The site on the C-C motif chemokine 17-like protein from Unidentata posed a mixed chemical problem. A nonpolar loop rich in leucine, isoleucine and proline lay among lysines and arginines, so a binder had to cover a water-avoiding surface while accommodating the flexible, positively charged side chains around it. The binder was a nanobody (VHH). All structures and outcomes described here were computed, and none was measured.

Target sequence: MASLKTTLLMALILAVFYQQIEATCVTCPKECCFDVKKGLPIPRRNLDFYYKTSSECHLKAVVLVNKKGIPICANPQMSWVKKAMTVLPHKMNSS

Starting nanobody: QVQLQESGGGLVQAGGSLRLTCALSERNYRIYAVGWFRQPPGKEREFVASLDVGDGDTHYTDSVKGRFTISRDNAENTLYLQMNSLKTEDTAVYYCAATASPRDSPDLYTEYWGQGTQVTVSS

Backbone model:
Amino acid sequence: MASLKTTLLMALILAVFYQQIEATCVTCPKECCFDVKKGLPIPRRNLDFYYKTSSECHLKAVVLVNKKGIPICANPQMSWVKKAMTVLPHKMNSS
Amino acid sequence: QVQLQESGGGLVQAGGSLRLTCALSERNYRIYAVGWFRQPPGKEREFVASLDVGDGDTHYTDSVKGRFTISRDNAENTLYLQMNSLKTEDTAVYYCAATASPRDSPDLYTEYWGQGTQVTVSS
Repeated sequence: MASLKTTLLMALILAVFYQQIEATCVTCPKECCFDVKKGLPIPRRNLDFYYKTSSECHLKAVVLVNKKGIPICANPQMSWVKKAMTVLPHKMNSS
Repeated sequence: QVQLQESGGGLVQAGGSLRLTCALSERNYRIYAVGWFRQPPGKEREFVASLDVGDGDTHYTDSVKGRFTISRDNAENTLYLQMNSLKTEDTAVYYCAATASPRDSPDLYTEYWGQGTQVTVSS
């Protein structure tokens, strides 16, 4: 029969383990943008959500995902992109 | 097909104004957005202003905010760019553009461009 202390220690270890998993992004995408959209702004009604590329990427970009699920790299300094980010859900890309 | 034709360019003194016009013709297309780009001498083409056809939302590059106004005729297919308080750095070939798709093939969404009109701002 396992002691109460051993059972509590195992529960604490599991709790810490789960906390570490939630605090770290083990499967974070490493996708980087190599260029950004150059043409006319995409109407916001055609966009679904956005996420930011990894801080490890050389090009600092925002990814706008359209209603068809297609990712589009965008320059976050453009006014239309800033506007889109104020109204679209921001998703942490954890794929 | 979508065709765009710019007019209204020319030579103007710094501080002056110009109004550019873009005649847009199309048959059986849906237009989503319209706008203006410019290409300064020796530089790449850059965004100036845009207008969302659905909700009328507008966007401007920072260097033209408060000086340029994009609009369109509601009877339309005419797009305008009112350029006030012009500066020598506004000298460029100005292009109008539109995003559109055939009404029966919305997945063929693409951009259409005009031929350009020269704007020269003298000091």

Numbering runs sequentially along each chain, without an antibody scheme. In the starting nanobody, the first working design, F37, F47, S50, A97 and T99 covered the target loop around L40 and P41. The binder's D52, D57, D107 and E111 paired with the surrounding basic residues.

## Mutant 1: G35T and D52E

G35T in CDR1 with D52E in CDR2 ranked far lower than the starting design. G35 had grazed target L40, and D52 had formed a salt bridge with target R45, but the mutant could not be placed reliably on the target. Threonine may have crowded L40, or the longer glutamate may have misplaced the charge.

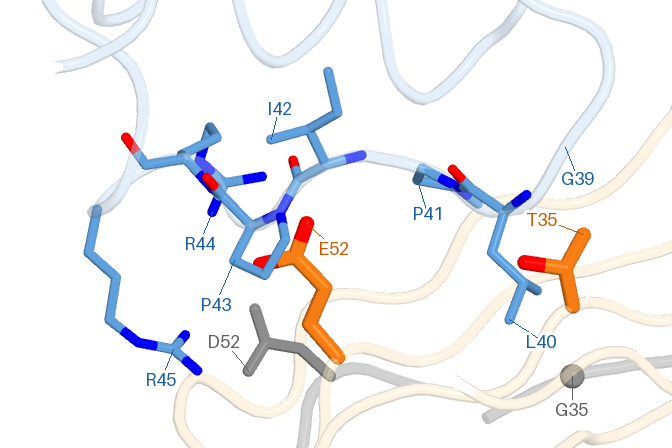
D52E and G35T overlaid on the earlier pose near target L40, P41 and R45, with old side chains in gray, new ones in orange and target residues in blue. The close-ups each come from a single predicted structure, whose polar contacts are dashed; the text goes by what most predictions agree on, which may be fewer bonds.

## Mutant 2: D107Q and E111T

The CDR3 changes D107Q and E111T ranked far lower and gave no dependable complex. D107 had paired with target K68, while E111 had paired with target K37, rested against G39 and hydrogen-bonded to the L40 backbone. Both replacements were neutral, so lost charge pairing was a likely cause.

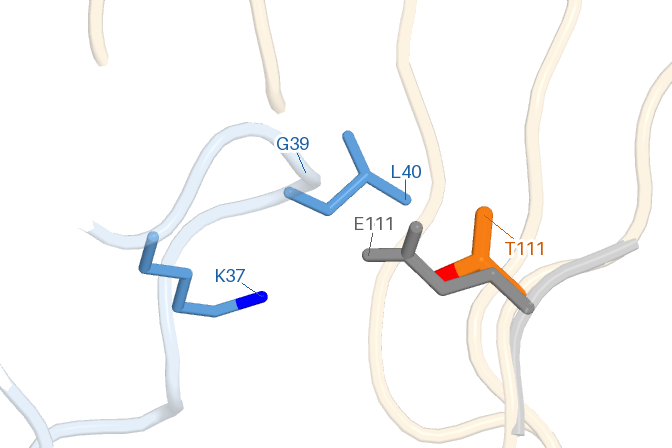
E111T overlaid on the earlier pose beside target K37, G39 and L40.

## Mutant 3: T58S and A97F

With T58S in CDR2 and A97F in CDR3, the nanobody ranked far lower, and its binding mode was unresolved. T58 had made a backbone hydrogen bond with target K83, which serine could in principle retain. A97 had sat against target L40, making the bulk of phenylalanine the more plausible, though unisolated, cause.

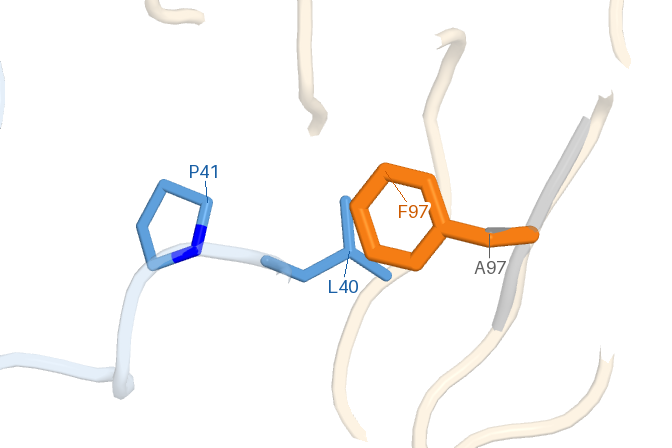
A97F overlaid on the earlier pose beside target L40 and P41.

## Mutant 4: D57E and T99S

D57E in CDR2 with T99S in CDR3 ranked higher and became the working design. D57 had formed salt bridges with target R44 and K83, whereas E57 only brushed K83. Losing a methyl group at position 99 left only a light contact with target L40.

Binder H59 gained a hydrogen bond to target S79 and lost its packing against P41, and binder T58 lost its bond to target K83. These mostly reduced contacts did not explain the improvement.

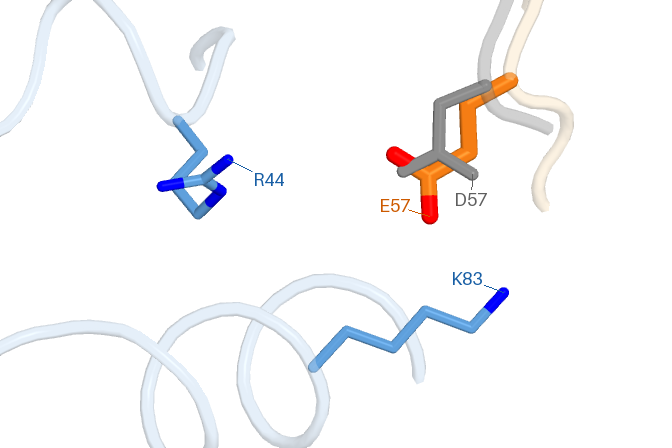
D57E beside target R44 and K83.

## Mutant 5: A33G, E57D and S101A

Combining A33G in CDR1, the CDR2 reversion E57D and S101A in CDR3 lowered the ranking. D57 recovered its salt bridges with target R44 and K83, and binder E111 gained packing against target L40. Glycine at 33 lost alanine's faint contact with target P41, while position 101 had no lasting contact in either form. Reduced nonpolar cover or a looser CDR1 may have contributed, as may the reversion itself.

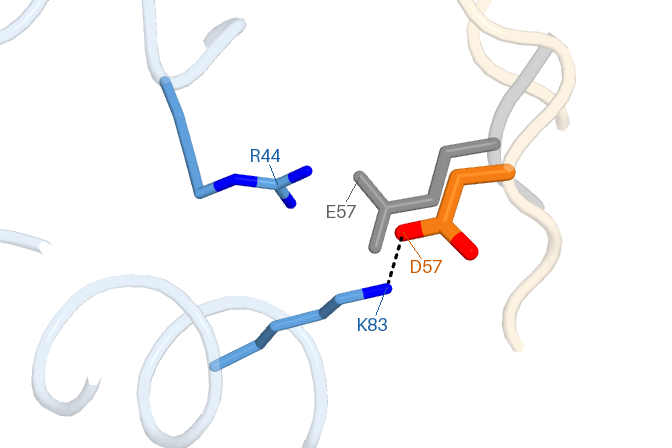
E57D beside target R44 and K83.

## Mutant 6: Y32F and D55I

The mutant carrying Y32F in CDR1 and D55I in CDR2 ranked far lower. Y32 had skimmed target P43 and R45, and F32 settled against P43. Position 55, previously without a stable contact, now grazed target R44, and binder E57 leaned on target K83. The contacts offered no clear reason for the drop, although removing an acid near a basic surface may have mattered.

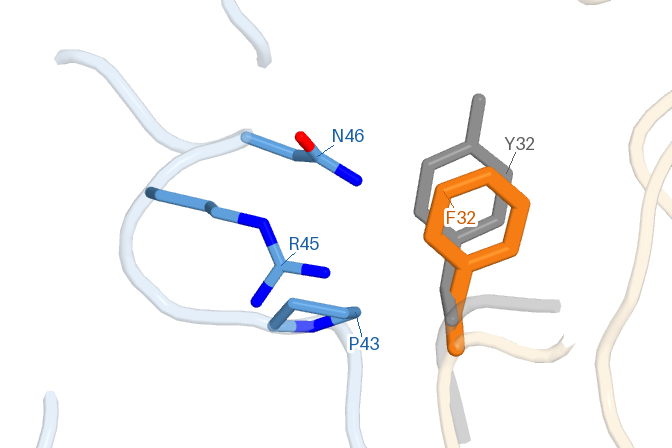
Y32F beside target P43, R45 and N46.

## Mutant 7: Y32N, G35Y and A97Y

Y32N and G35Y in CDR1, together with A97Y in CDR3, ranked far lower. No convincing pose emerged. Y32 had lain lightly against target P43 and R45, while G35 and A97 both bordered target L40. Tyrosines at those small positions probably filled the space the leucine needed.

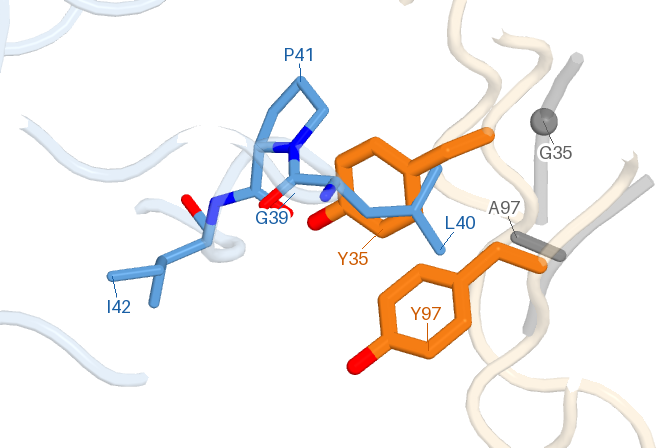
A97Y and G35Y overlaid on the earlier pose at target G39, L40, P41 and I42.

## Mutant 8: Y32D and P106D

Y32D in CDR1 and P106D in CDR3 raised the ranking, and both were carried forward. Where tyrosine had made only glancing contacts, D32 lay against target P43, formed a salt bridge and a backbone hydrogen bond with R45, and hydrogen-bonded to N46. D106 made a backbone hydrogen bond with target K68, where proline had held no stable contact.

Binder D52 and L108 also gained packing against target P43 and K68, respectively. The new acids plausibly suited their basic surroundings, but their contributions could not be separated.

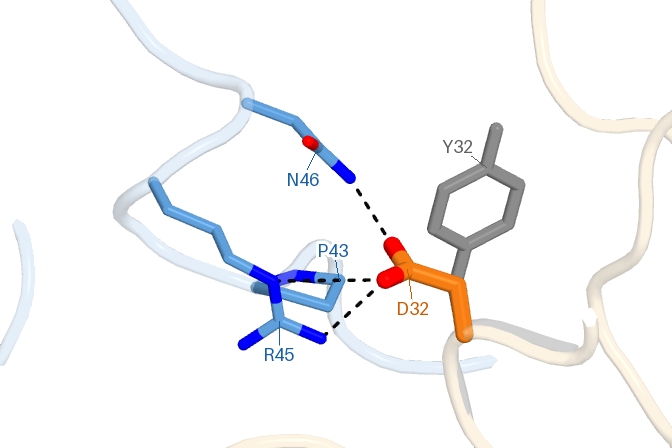
Y32D beside target P43, R45 and N46.

## Mutant 9: G35I and D106Q

G35I in CDR1 with D106Q in CDR3 ranked far lower than the working design and left no trustworthy pose. Isoleucine put a branched side chain where glycine had just reached target L40, probably obstructing it. Glutamine removed the charge from the residue that had hydrogen-bonded with target K68.

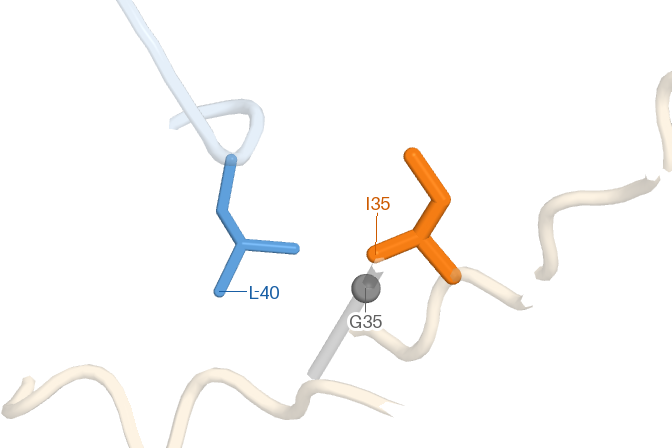
G35I beside target L40.

## Mutant 10: A97L and S99G

A far lower ranking followed the CDR3 changes A97L and S99G. L97 still pressed against target L40, and G99 still grazed it. However, binder F37 lost L40 and gained target K38, and binder D32 lost its contacts with target P43 and N46, although binder H59 regained target P41. The larger residue at 97 may have nudged the target loop out of its seat.

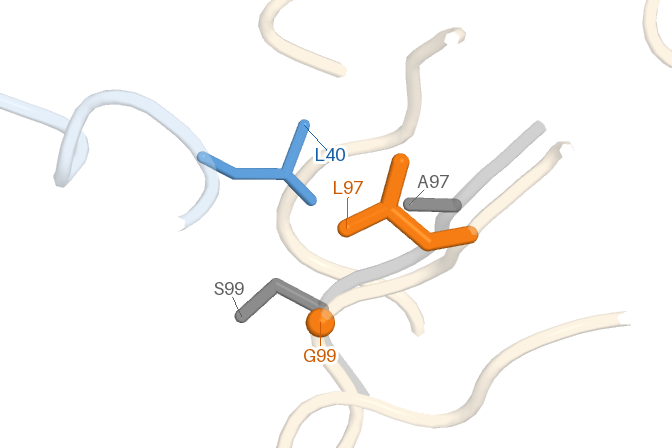
A97L and S99G around target L40.

## Mutant 11: A97L and S99Y

Pairing A97L with S99Y ranked far lower. L97 kept contact with target L40, while Y99 lay against L40 and hydrogen-bonded to its backbone and to target K37. Other gains included a salt bridge from binder E57 to target K83. Meanwhile, binder D32, F47 and H59 lost contacts with target P43, M78 and S79, respectively. Because A97L fared poorly beside both a tiny and a large residue at 99, it was the likelier culprit.

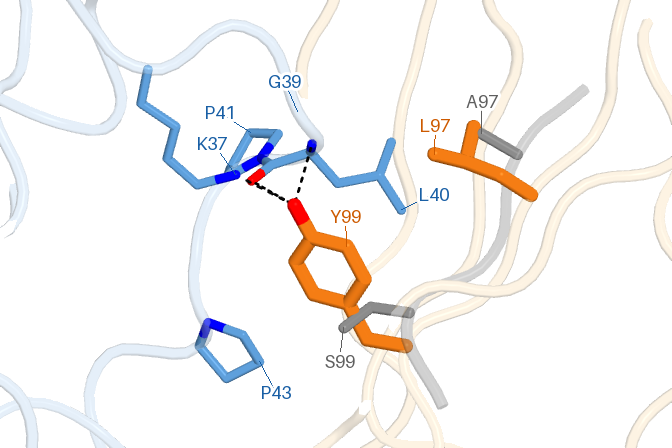
S99Y and A97L near target K37, L40 and P41.

## Mutant 12: S50R and L108F

S50R in CDR2 with L108F in CDR3 ranked far lower, and the pose shifted. R50 reached target L40 as well as P41, while position 108 left target K68 for a faint contact with N46. Binder F47 lost target P41, D32 lost its hydrogen bonds, and binder R30 approached the like-charged target R45. The long, positive arginine may have displaced the loop, and a new salt bridge from binder D55 to target K83 did not compensate.

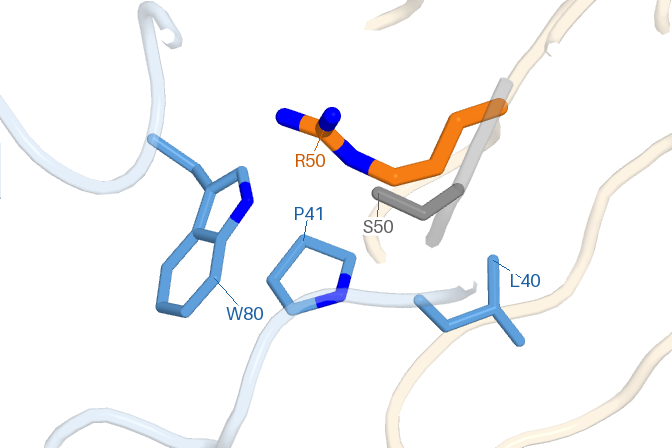
S50R beside target L40, P41 and W80.

## Mutant 13: V34L and D107E

V34L in CDR1 and D107E in CDR3 left the ranking essentially unchanged and were not retained. Either residue at 34 only skimmed target L40, and E107 lost what had become a marginal contact with target K68. These conservative changes probably mattered little because neither position was closely engaged.

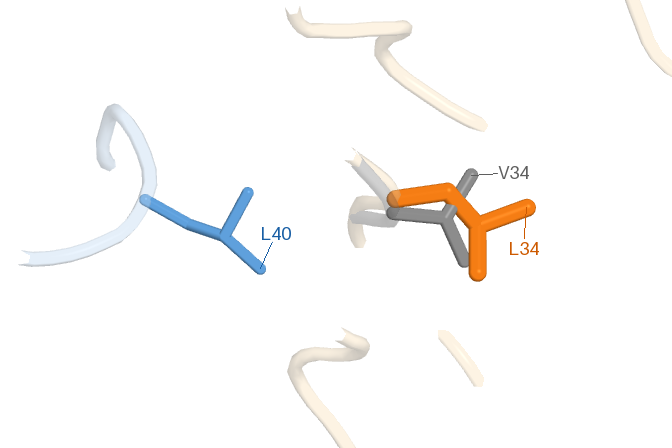
V34L beside target L40.

## Mutant 14: D32E and D52I

The nanobody ranked lower with D32E in CDR1 and D52I in CDR2. E32 kept the contact with target P43 and the R45 salt bridge but lost the hydrogen bonds with R45 and N46. I52 covered target P41 and P43 at the expense of its own salt bridge to R45. Binder R30 also approached that arginine, and binder F47 lost target P41. Poorer polar pairing around R45 was a plausible explanation.

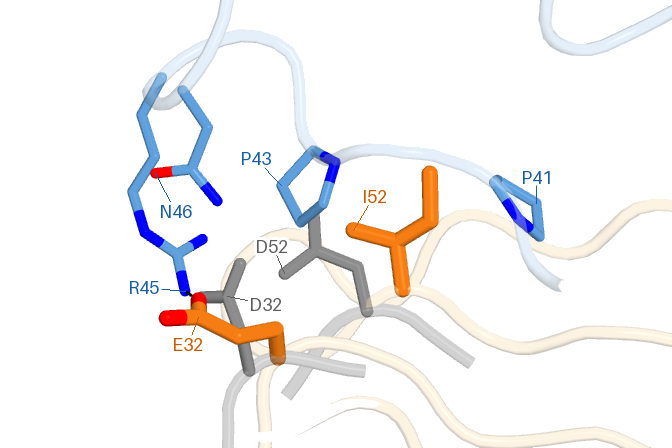
D32E and D52I near target P41, P43, R45 and N46.

## Mutant 15: A33M, G54E and L108E

A33M in CDR1, G54E in CDR2 and L108E in CDR3 together ranked higher and entered the working design. Alanine had scarcely reached target L40, P41 and P43, whereas the long, flexible methionine lay against each. E54 rested against target R45, which glycine had only grazed, and E108 exchanged leucine's packing against target K68 for light contacts with K68 and I70.

Binder H59 gained packing against target K83, while binder D52 lost target P43. Fuller nonpolar cover and added negative charge may both have helped.

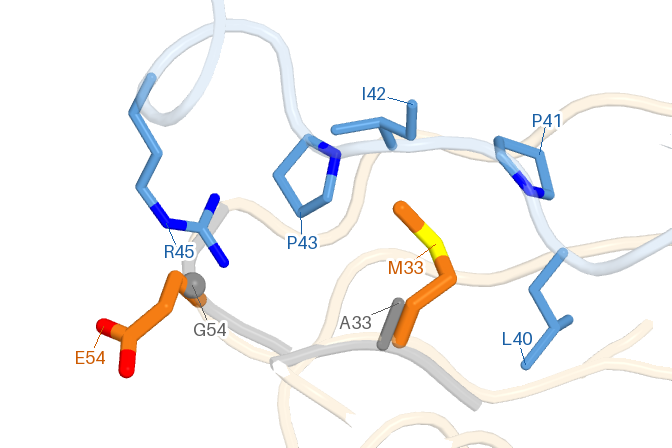
A33M and G54E near target L40, P41, P43 and R45.

## Mutant 16: R30V and V34L

The CDR1 changes R30V and V34L ranked about level with the working design and were not kept. Position 30 had no persistent target contact before or after, and position 34 remained at the fringe of target L40. Binder E111 gained packing against L40 without evident benefit.

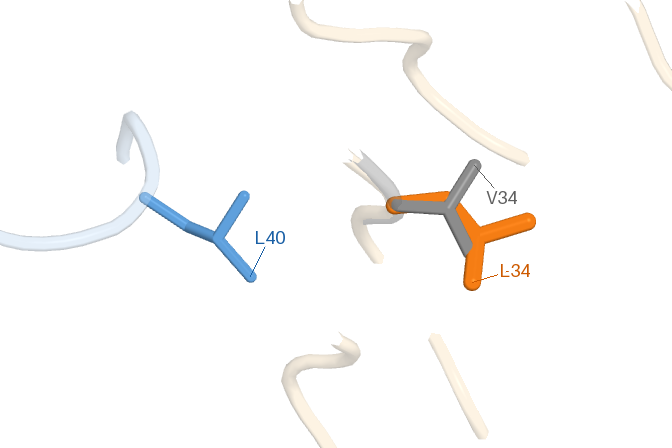
V34L next to target L40.

## Mutant 17: G35N and A98P

G35N in CDR1 with A98P in CDR3 ranked far lower, and no reliable complex was obtained. Both original residues had lightly contacted target L40. Asparagine may have forced a polar group against the leucine, or proline may have distorted the base of CDR3.

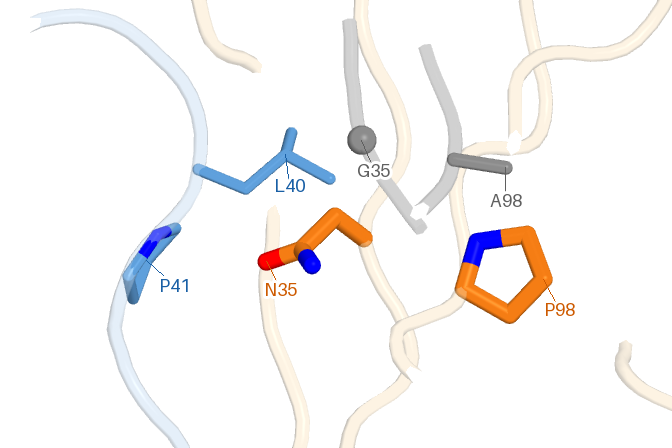
G35N and A98P beside target L40 and P41.

## The final design

Mutant 15 was the best design overall and ranked far higher than the start. It carried Y32D, A33M, G54E, D57E, T99S, P106D and L108E.

Final nanobody: QVQLQESGGGLVQAGGSLRLTCALSERNYRIDMVGWFRQPPGKEREFVASLDVEDGETHYTDSVKGRFTISRDNAENTLYLQMNSLKTEDTAVYYCAASASPRDSDDEYTEYWGQGTQVTVSS

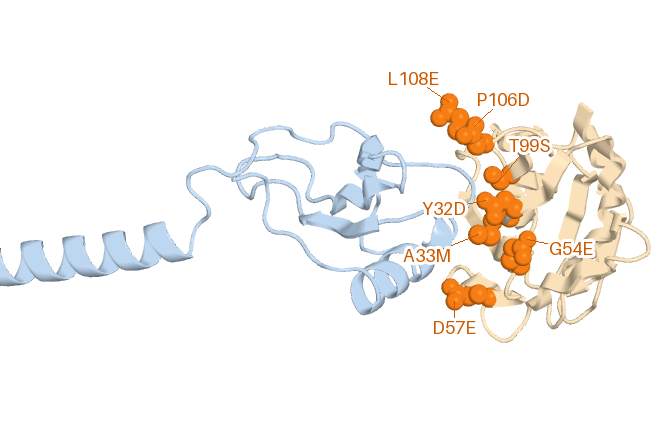
The whole final complex, with the target in pale blue, the binder in pale orange and side chains that differ from the start as orange spheres.

In the confidently predicted final interface, binder M33, F37, F47, S50 and A97 enclosed the target loop from G39 to P43. Binder H59 hydrogen-bonded to target S79 and lay against W80 and K83. Around this core, binder D52, E57 and E111 formed salt bridges with target R45, R44 and K37, respectively, and binder E54 rested against R45. Binder D32 retained its contacts with target P43 and N46, and binder D106 its backbone bond with target K68.

The predictions favored a close nonpolar fit around target L40 and P41, with methionine at binder position 33, the framework phenylalanines retained, and small residues at 35, 50, 97 and 99. At the rim they favored acids at 32, 52, 54, 57, 106 and 111. Because changes were always made in groups, these preferences remained inferences. The predictions argued against enlarging G35, A97 or S50, against neutralizing the rim acids, and against gaining local contacts at the cost of the fit elsewhere.